User: A histidine on one of the target's helices lies where several loops of this antibody Fv meet. The target is a PepSY domain-containing protein from Bradyrhizobium.

Target: MNPHALIHKLAAFKGWQLIKAIDDIKSIVEPLGYSVNVTGGLVNVGSIDNEPTRLNVRIDADSIIKSFSIG

Starting Fv: VH: QVHLVQSGSELKKPGASVKVSCKASGYTFTKKIMKWVRQAPGQGLEWMGWIDPKLGLPAYAQGFTGRFVFSLDTSVDTAFLEISSLKTEDTGIYYCATGEGNIDDEDGDYVFNLEVWGRGTLVTVSS VL: QSVLTQPPSASGTPGQSVNISCSGSSSNIEKPHVYWYQQLPGTAPKLLIYRNNQRPSGVPDRFSGSKSDTSASLAISGLRSEDEADYYCATVDIFLGVVLFGGGTKLTVL

The predicted pose of the binder on its target:
């Protein structure tokens, strides 16, 4: 699947509480070979690596999903 | 102000082709996903899919993966729907739609929201 | 069969309230977000409610949305004759990557 098409599809989860969406997100992306990484919130450790099969899910302090990226 | 102007109605025979246009204004064309929705006569709304105008990347709902082609011309801020090998069941109103959110905005889903609609193009396919 | 079920019709008198229901009759999956569209006769649909209960700018507060696990409701208070229209609920089927529309409810204001 085109990574940009995947990110556009996942944008439907923006505004969800992470806990309500995370199992569905994994069900979509793990069969495609992606691992799921959560970033943001109260504790966020930046990474300088770039994993082409890592889906990054960014959340805010209330665990609301804000964005998706691959890398 | 985001605004979508669609081409006029079409009367076609089975087996012909049609190309419906949707001219956008009031925003940067490549920043918003363009969506297409069909409404058959006397029936409800039916999602057809979308096109990413920055990448030229379309996605089609099941049932629209054959004779239906989304395309665009970014030099004139226009999206197109082409239907080939027309059948009588293709008769309906075809809407383009977009949202207030841009691709990559944090504030919500920009793919599946239908905030601004064109007026629709009636396509009639009749022997 | 339709994933989202709406009553085919609803009615009320001016000044009254009406609720239009939308239920997922064939799915075990919790609905992500529910949208409502108004279609006045002979016009394109117009977004009334997004993200279950949010109103776009210009939509009066007499239109309100609510959602439970498997159903949603559009409430219209203070009915006016100009509210006579078709109303569609919609949700996103994320696994299919599509918008699913309900069959529509024709509202008559008597």
């Amino acid at each position: 699947m085109n990574p940009h098409a995947l990110i556009h599809k996942l944008a439907a989860f923006k505004g969800w509480q992470l806990i309500k969406a995370i199992d569905d997100i994994k069900s979509i992306v793990e069969p495609l070979g992606y691992s799921v990484n959560v970033t943001g919130g109260l504790v966020n450790v930046g990474s300088i690596d770039n994993e082409p099969t890592r889906l990054n899910v960014r959340i805010d302090a209330d665990s609301i999903i804000k964005s998706f990226s691959i890398g | 102000q985001v605004h979508l102007v669609q081409s006029g109605s079409e009367l076609k025979k089975p087996g012909a082709s049609v190309k419906v246009s949707c001219k956008a204004s009031g925003y940067t064309f490549t920043k918003k996903i363009m969506k297409w929705v069909r409404q058959a006569p006397g029936q409800g709304l039916e999602w057809m899919g979308w096109i990413d105008p920055k990448l030229g990347l379309p996605a089609y709902a099941q049932g629209f993966t054959g004779r239906f082609v989304f395309s665009l011309d970014t030099s004139v801020d226009t999206a197109f729907l082409e239907i080939s090998s027309l059948k009588t069941e293709d008769t309906g109103i075809y809407y383009c739609a977009t949202g207030e959110g841009n691709i990559d905005d944090e504030d919500g889903d920009y793919v599946f929201n239908l905030e601004v609609w064109g007026r629709g193009t009636l396509v009639t396919v009749s022997s | 069969q339709s994933v989202l079920t709406q009553p085919p019709s609803a009615s009320g008198t001016p000044g009254q309230s009406v609720n239009i229901s939308c239920s997922g009759s064939s799915s075990n999956i919790e609905k992500p977000h529910v949208y409502w569209y108004q279609q006045l006769p002979g016009t394109a649909p117009k977004l009334l409610i997004y993200r279950n209960n949010q109103r776009p700018s210009g939509v009066p507060d007499r239109f309100s949305g609510s959602k439970s696990d498997t159903s949603a409701s559009l409430a219209i208070s203070g009915l006016r004759s100009e509210d006579e229209a078709d109303y569609y609920c919609a949700t996103v089927d994320i696994f299919l990557g599509v918008v699913l529309f309900g069959g529509g409810t024709k509202l008559t204001v008597l």

How should I read the comparisons?

Advisor: Every structure and outcome here is a model's prediction, plausible but untested. Each candidate is compared with the parent, the best design so far. H: and L: mark the binder's heavy and light chains, each numbered sequentially. Unprefixed residues, like that histidine, His8, are the target's.

User: Is binding preserved with H:I103S and L:F95L?

Advisor: No, predicted binding drops sharply. In the parent, H:Ile103 grazes His8, while L:Phe95 rests on Asp24 and Ile28 and hydrogen-bonds to Lys9 through its backbone. Both side chains shrink and the model finds no reliable pose, but either mutation could be responsible.

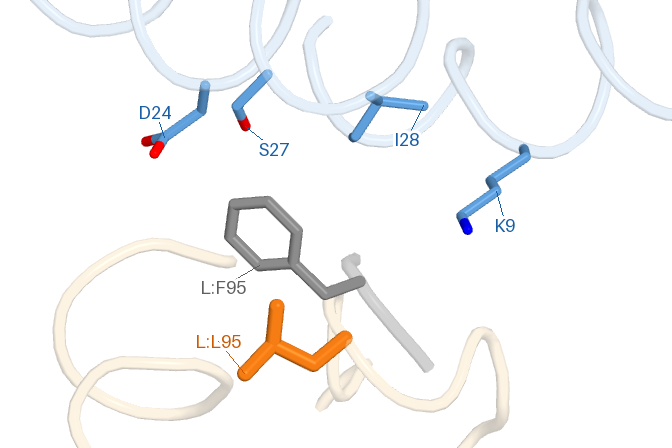
L:F95L near target Lys9, Asp24 and Ile28, with the old side chain gray, the new one orange and target residues blue. Dashes in these pictures mark polar contacts in a single prediction; some don't hold up in repeat predictions, and the text doesn't count them.

User: Imagine a candidate differing only by H:D109E. How does its affinity compare?

Advisor: It is predicted to be lower. H:Asp109 only brushes Ala11 and Lys14, yet glutamate leaves the docking uncertain. The charge is unchanged, so the shorter side chain may help shape CDR-H3.

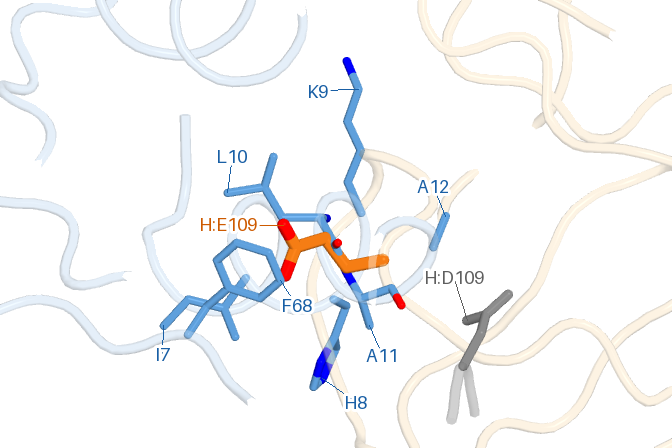
H:D109E laid onto the parent's pose, near target His8, Ala11 and Ala12.

User: Do H:D105Y and H:D109L strengthen or weaken binding?

Advisor: They are predicted to weaken it greatly. H:Asp105 makes a backbone hydrogen bond to Lys14, and no dependable pose remains. Losing two acids near a lysine could hurt, as could altering the loop's shape.

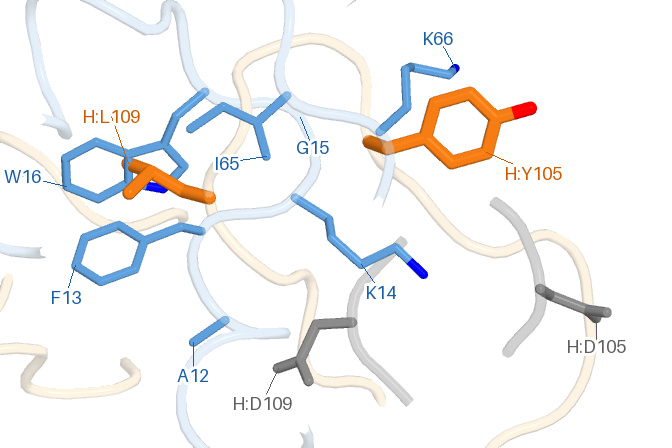
H:D105Y and H:D109L laid onto the parent's pose, near target Lys14, Trp16 and Lys66.

User: Is H:L55E an improvement on the parent?

Advisor: Yes, a predicted improvement, and it becomes the parent. This CDR-H2 position lies against His4 both before and after, while L:Ile94 loses contact with Lys9 and Ile28. A carboxylate may suit the polar histidine better than leucine does, though no new bond appears.

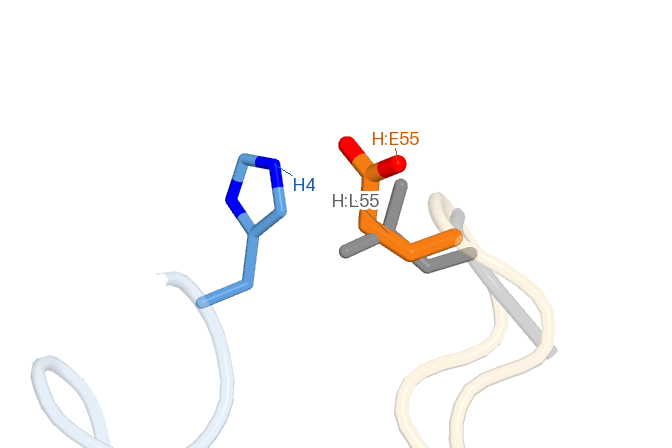
H:L55E beside target His4.

User: Can H:G108E out-bind that parent?

Advisor: Yes, the model says it can, so it is carried forward. The glycine skims Ala11 and Lys14, and the glutamate skims only Lys14. Nearby, H:Asp107 takes over the Lys66 salt bridge from H:Glu106, while L:His33 gains a hydrogen bond to the Lys14 backbone and contact with Gly15. The benefit may come from these shifts and from extra negative charge near lysines.

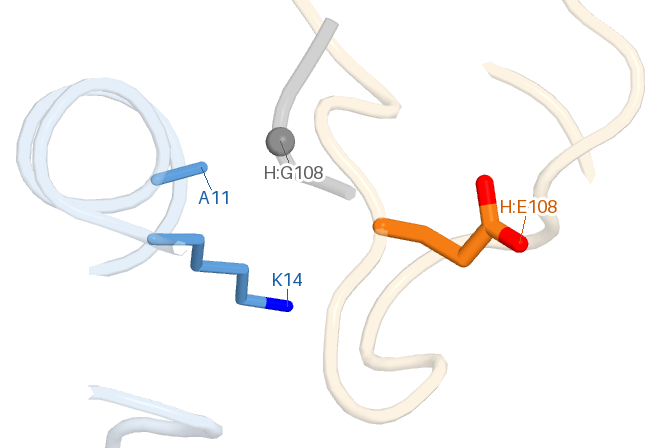
H:G108E near target Ala11 and Lys14.

User: Does binding survive L:N53D?

Advisor: Yes, predicted binding is essentially preserved, and the parent stays. Neither residue at this CDR-L2 position holds a steady contact with the target. L:His33 loses its hydrogen bond to Lys14, apparently at little cost.

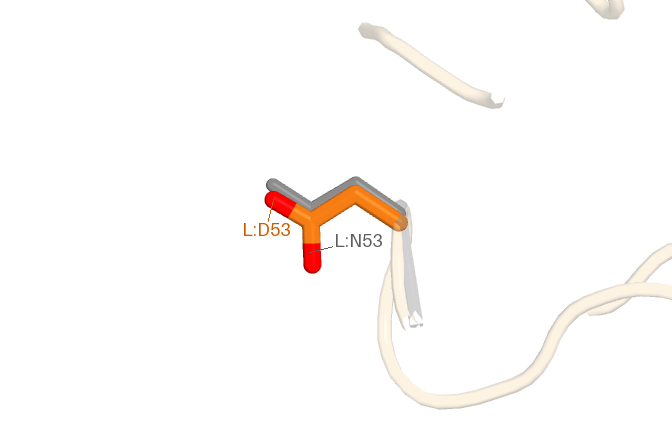
L:N53D, with no target residue close enough to draw.

User: Suppose the parent takes H:E106D and L:P32G. What happens to affinity?

Advisor: Computed affinity falls. Aspartate keeps the salt bridge to Arg58 but gives up glutamate's contact with Lys66. L:Pro32 and its replacement both just graze Trp16, and L:His33 slips off Gly15. Shorter reach or a looser CDR-L1 could each explain the loss.

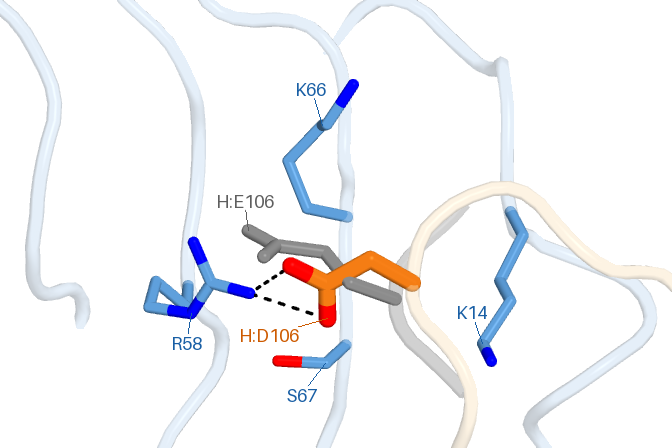
H:E106D near target Arg58 and Lys66.

User: Does L:G97H make binding stronger or weaker?

Advisor: Much weaker, by prediction. The glycine hardly reaches Lys9, whereas histidine presses against it, and the backbone hydrogen bond from L:Phe95 to Lys9 disappears. The added bulk probably displaces this part of CDR-L3.

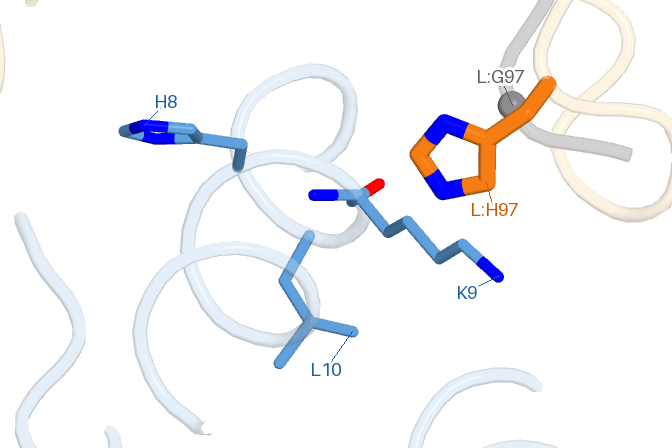
L:G97H beside target His8 and Lys9.

User: Does H:E108D improve on the parent?

Advisor: No, it is a predicted step backward. Both acids make only glancing contact with Lys14, but L:His33 loses Gly15. Since glutamate beats both glycine and aspartate, length seems to matter as well as charge.

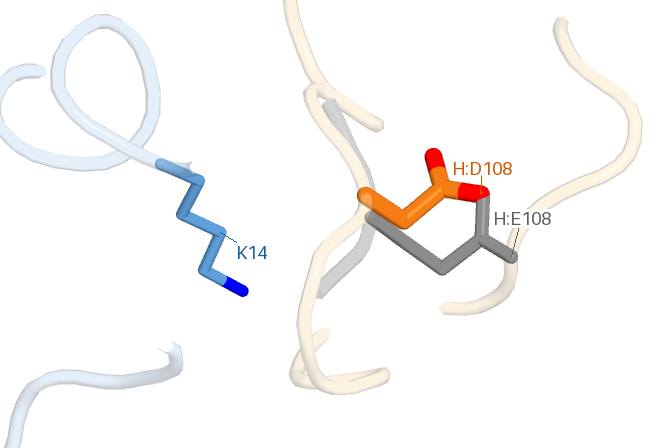
H:E108D beside target Lys14.

User: Can H:I33Q outdo the parent?

Advisor: No, it falls far short in the model. H:Ile33, in CDR-H1, sits against His8, and glutamine yields no convincing pose. The histidine's ring seems to need a compact, nonpolar support here.

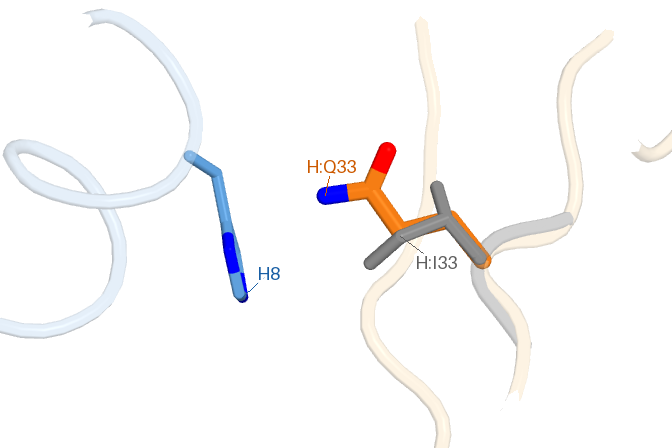
H:I33Q laid onto the parent's pose, beside target His8.

User: Is binding retained with H:V111W and L:E30Y?

Advisor: No, it is predicted to be greatly reduced. H:Val111 also touches His8, while L:Glu30 has no lasting target contact. The candidate cannot be placed with confidence. Tryptophan crowding His8 is plausible, but the tyrosine may contribute.

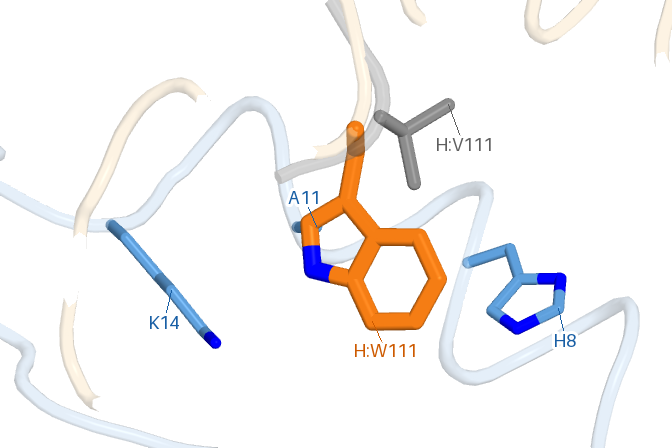
H:V111W near target His8, Ala11 and Lys14.

User: Picture H:F112Y together with L:I94P. How does affinity compare?

Advisor: Expected affinity is higher, making this the parent. H:Phe112 covers Ala12, and tyrosine extends to Ala11 too. L:Ile94 touches Phe13, Trp16 and Asp24, of which proline keeps only Phe13. L:Pro32 settles onto Trp16, while L:His33 loses its bond to Lys14. Broader coverage of the helix or a stiffer CDR-L3 may help, though neither mutation is tested alone.

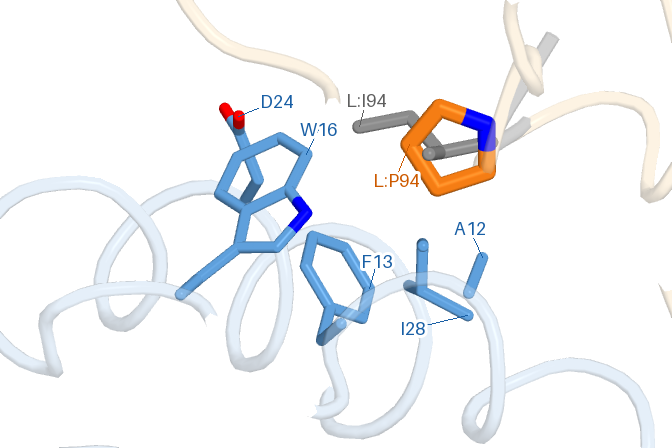
L:I94P near target Phe13, Trp16 and Asp24.

User: Which way do H:I33F and L:R51K move binding?

Advisor: They are predicted to weaken it severely. Phenylalanine still meets His8, but H:Trp50 loses Ala5, H:Asp52 loses its packing against His8, and H:Leu57 loses Asn2. Lysine also drops L:Arg51's faint contacts with Lys14 and Gly15. The larger ring may push CDR-H2 away, though its effect is not isolated.

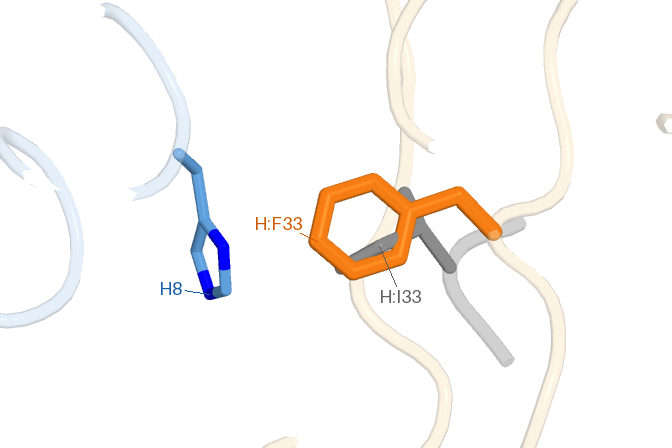
H:I33F beside target His8.

User: Are L:P32L and L:F95G an advance?

Advisor: No, the prediction is a setback. Leucine stays on Trp16, as proline does. Glycine keeps the backbone bond to Lys9 but loses phenylalanine's contacts with Asp24 and Ile28. H:Glu106 gains a backbone hydrogen bond to Lys14. The missing ring is a likely cost, though the leucine may share the blame.

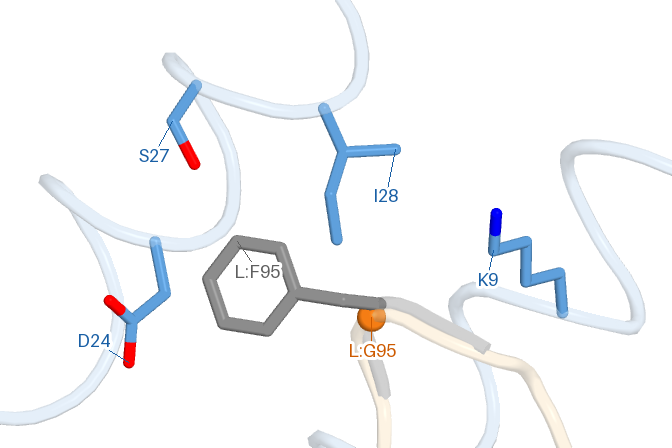
L:F95G near target Lys9, Asp24 and Ile28.

User: Can H:Y110Q beat the parent?

Advisor: No, its modelled binding is far weaker. H:Tyr110 hydrogen-bonds to His8 and lies against both His8 and Ala11, whereas glutamine holds no stable contact. H:Trp50 also loses Ala5, H:Asp52 its packing on His8, and H:Asp105 its bond to Lys14. The aromatic ring appears to brace its neighbors.

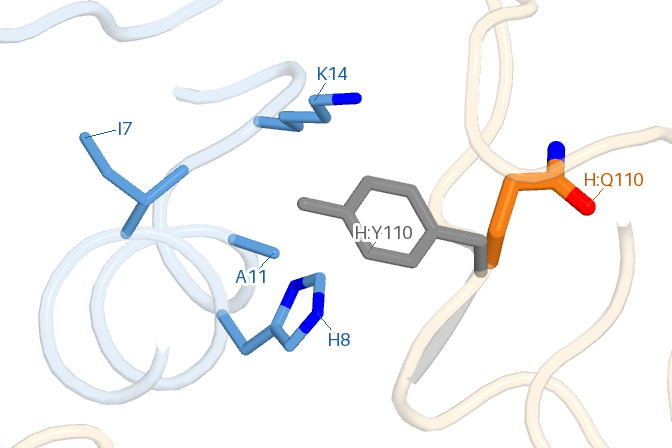
H:Y110Q near target His8, Ala11 and Lys14.

User: Which design is best overall?

Advisor: The one carrying H:L55E, H:G108E, H:F112Y and L:I94P. It is predicted to bind far better than the start, with a confidently modelled interface.

Final Fv: VH: QVHLVQSGSELKKPGASVKVSCKASGYTFTKKIMKWVRQAPGQGLEWMGWIDPKEGLPAYAQGFTGRFVFSLDTSVDTAFLEISSLKTEDTGIYYCATGEGNIDDEDEDYVYNLEVWGRGTLVTVSS VL: QSVLTQPPSASGTPGQSVNISCSGSSSNIEKPHVYWYQQLPGTAPKLLIYRNNQRPSGVPDRFSGSKSDTSASLAISGLRSEDEADYYCATVDPFLGVVLFGGGTKLTVL

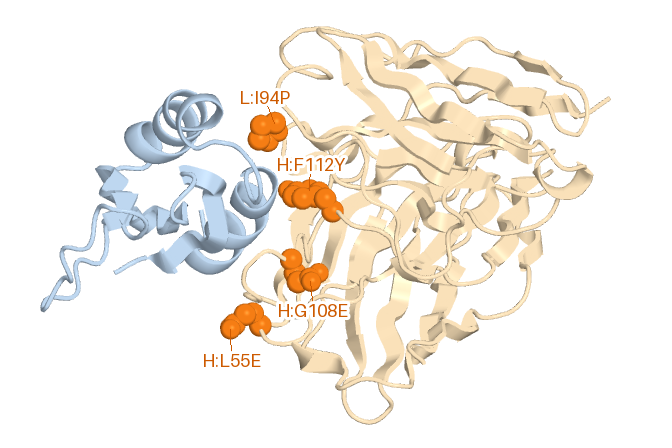
The final complex, with the target pale blue, the binder pale orange and side chains that differ from the start as orange spheres.

User: What does this target want from a binder?

Advisor: The predictions favor a snug enclosure for His8, with nonpolar support from H:Ile33, H:Trp50 and H:Val111 and hydrogen bonds from H:Asp52 and H:Tyr110. Nearby, His4 prefers glutamate to leucine at H:55.

They also favor an acidic CDR-H3 facing Lys14, Arg58 and Lys66. H:Glu106 and H:Asp107 supply salt bridges, H:Asp105 and H:Glu108 bond to Lys14 through their backbones, and the short H:Asp109 is worth keeping.

Rings cover much of the rest: H:Tyr112 on Ala11 and Ala12, L:Pro94 on Phe13, L:Pro32 and L:His33 on Trp16, and L:Phe95 on Asp24 and Ile28.

The predictions argue against glutamine at H:33 or H:110, bulk at L:97, and changing the length of the acids at H:108 and H:109. Larger residues around His8 also look unfavorable, though that evidence comes only from paired mutations.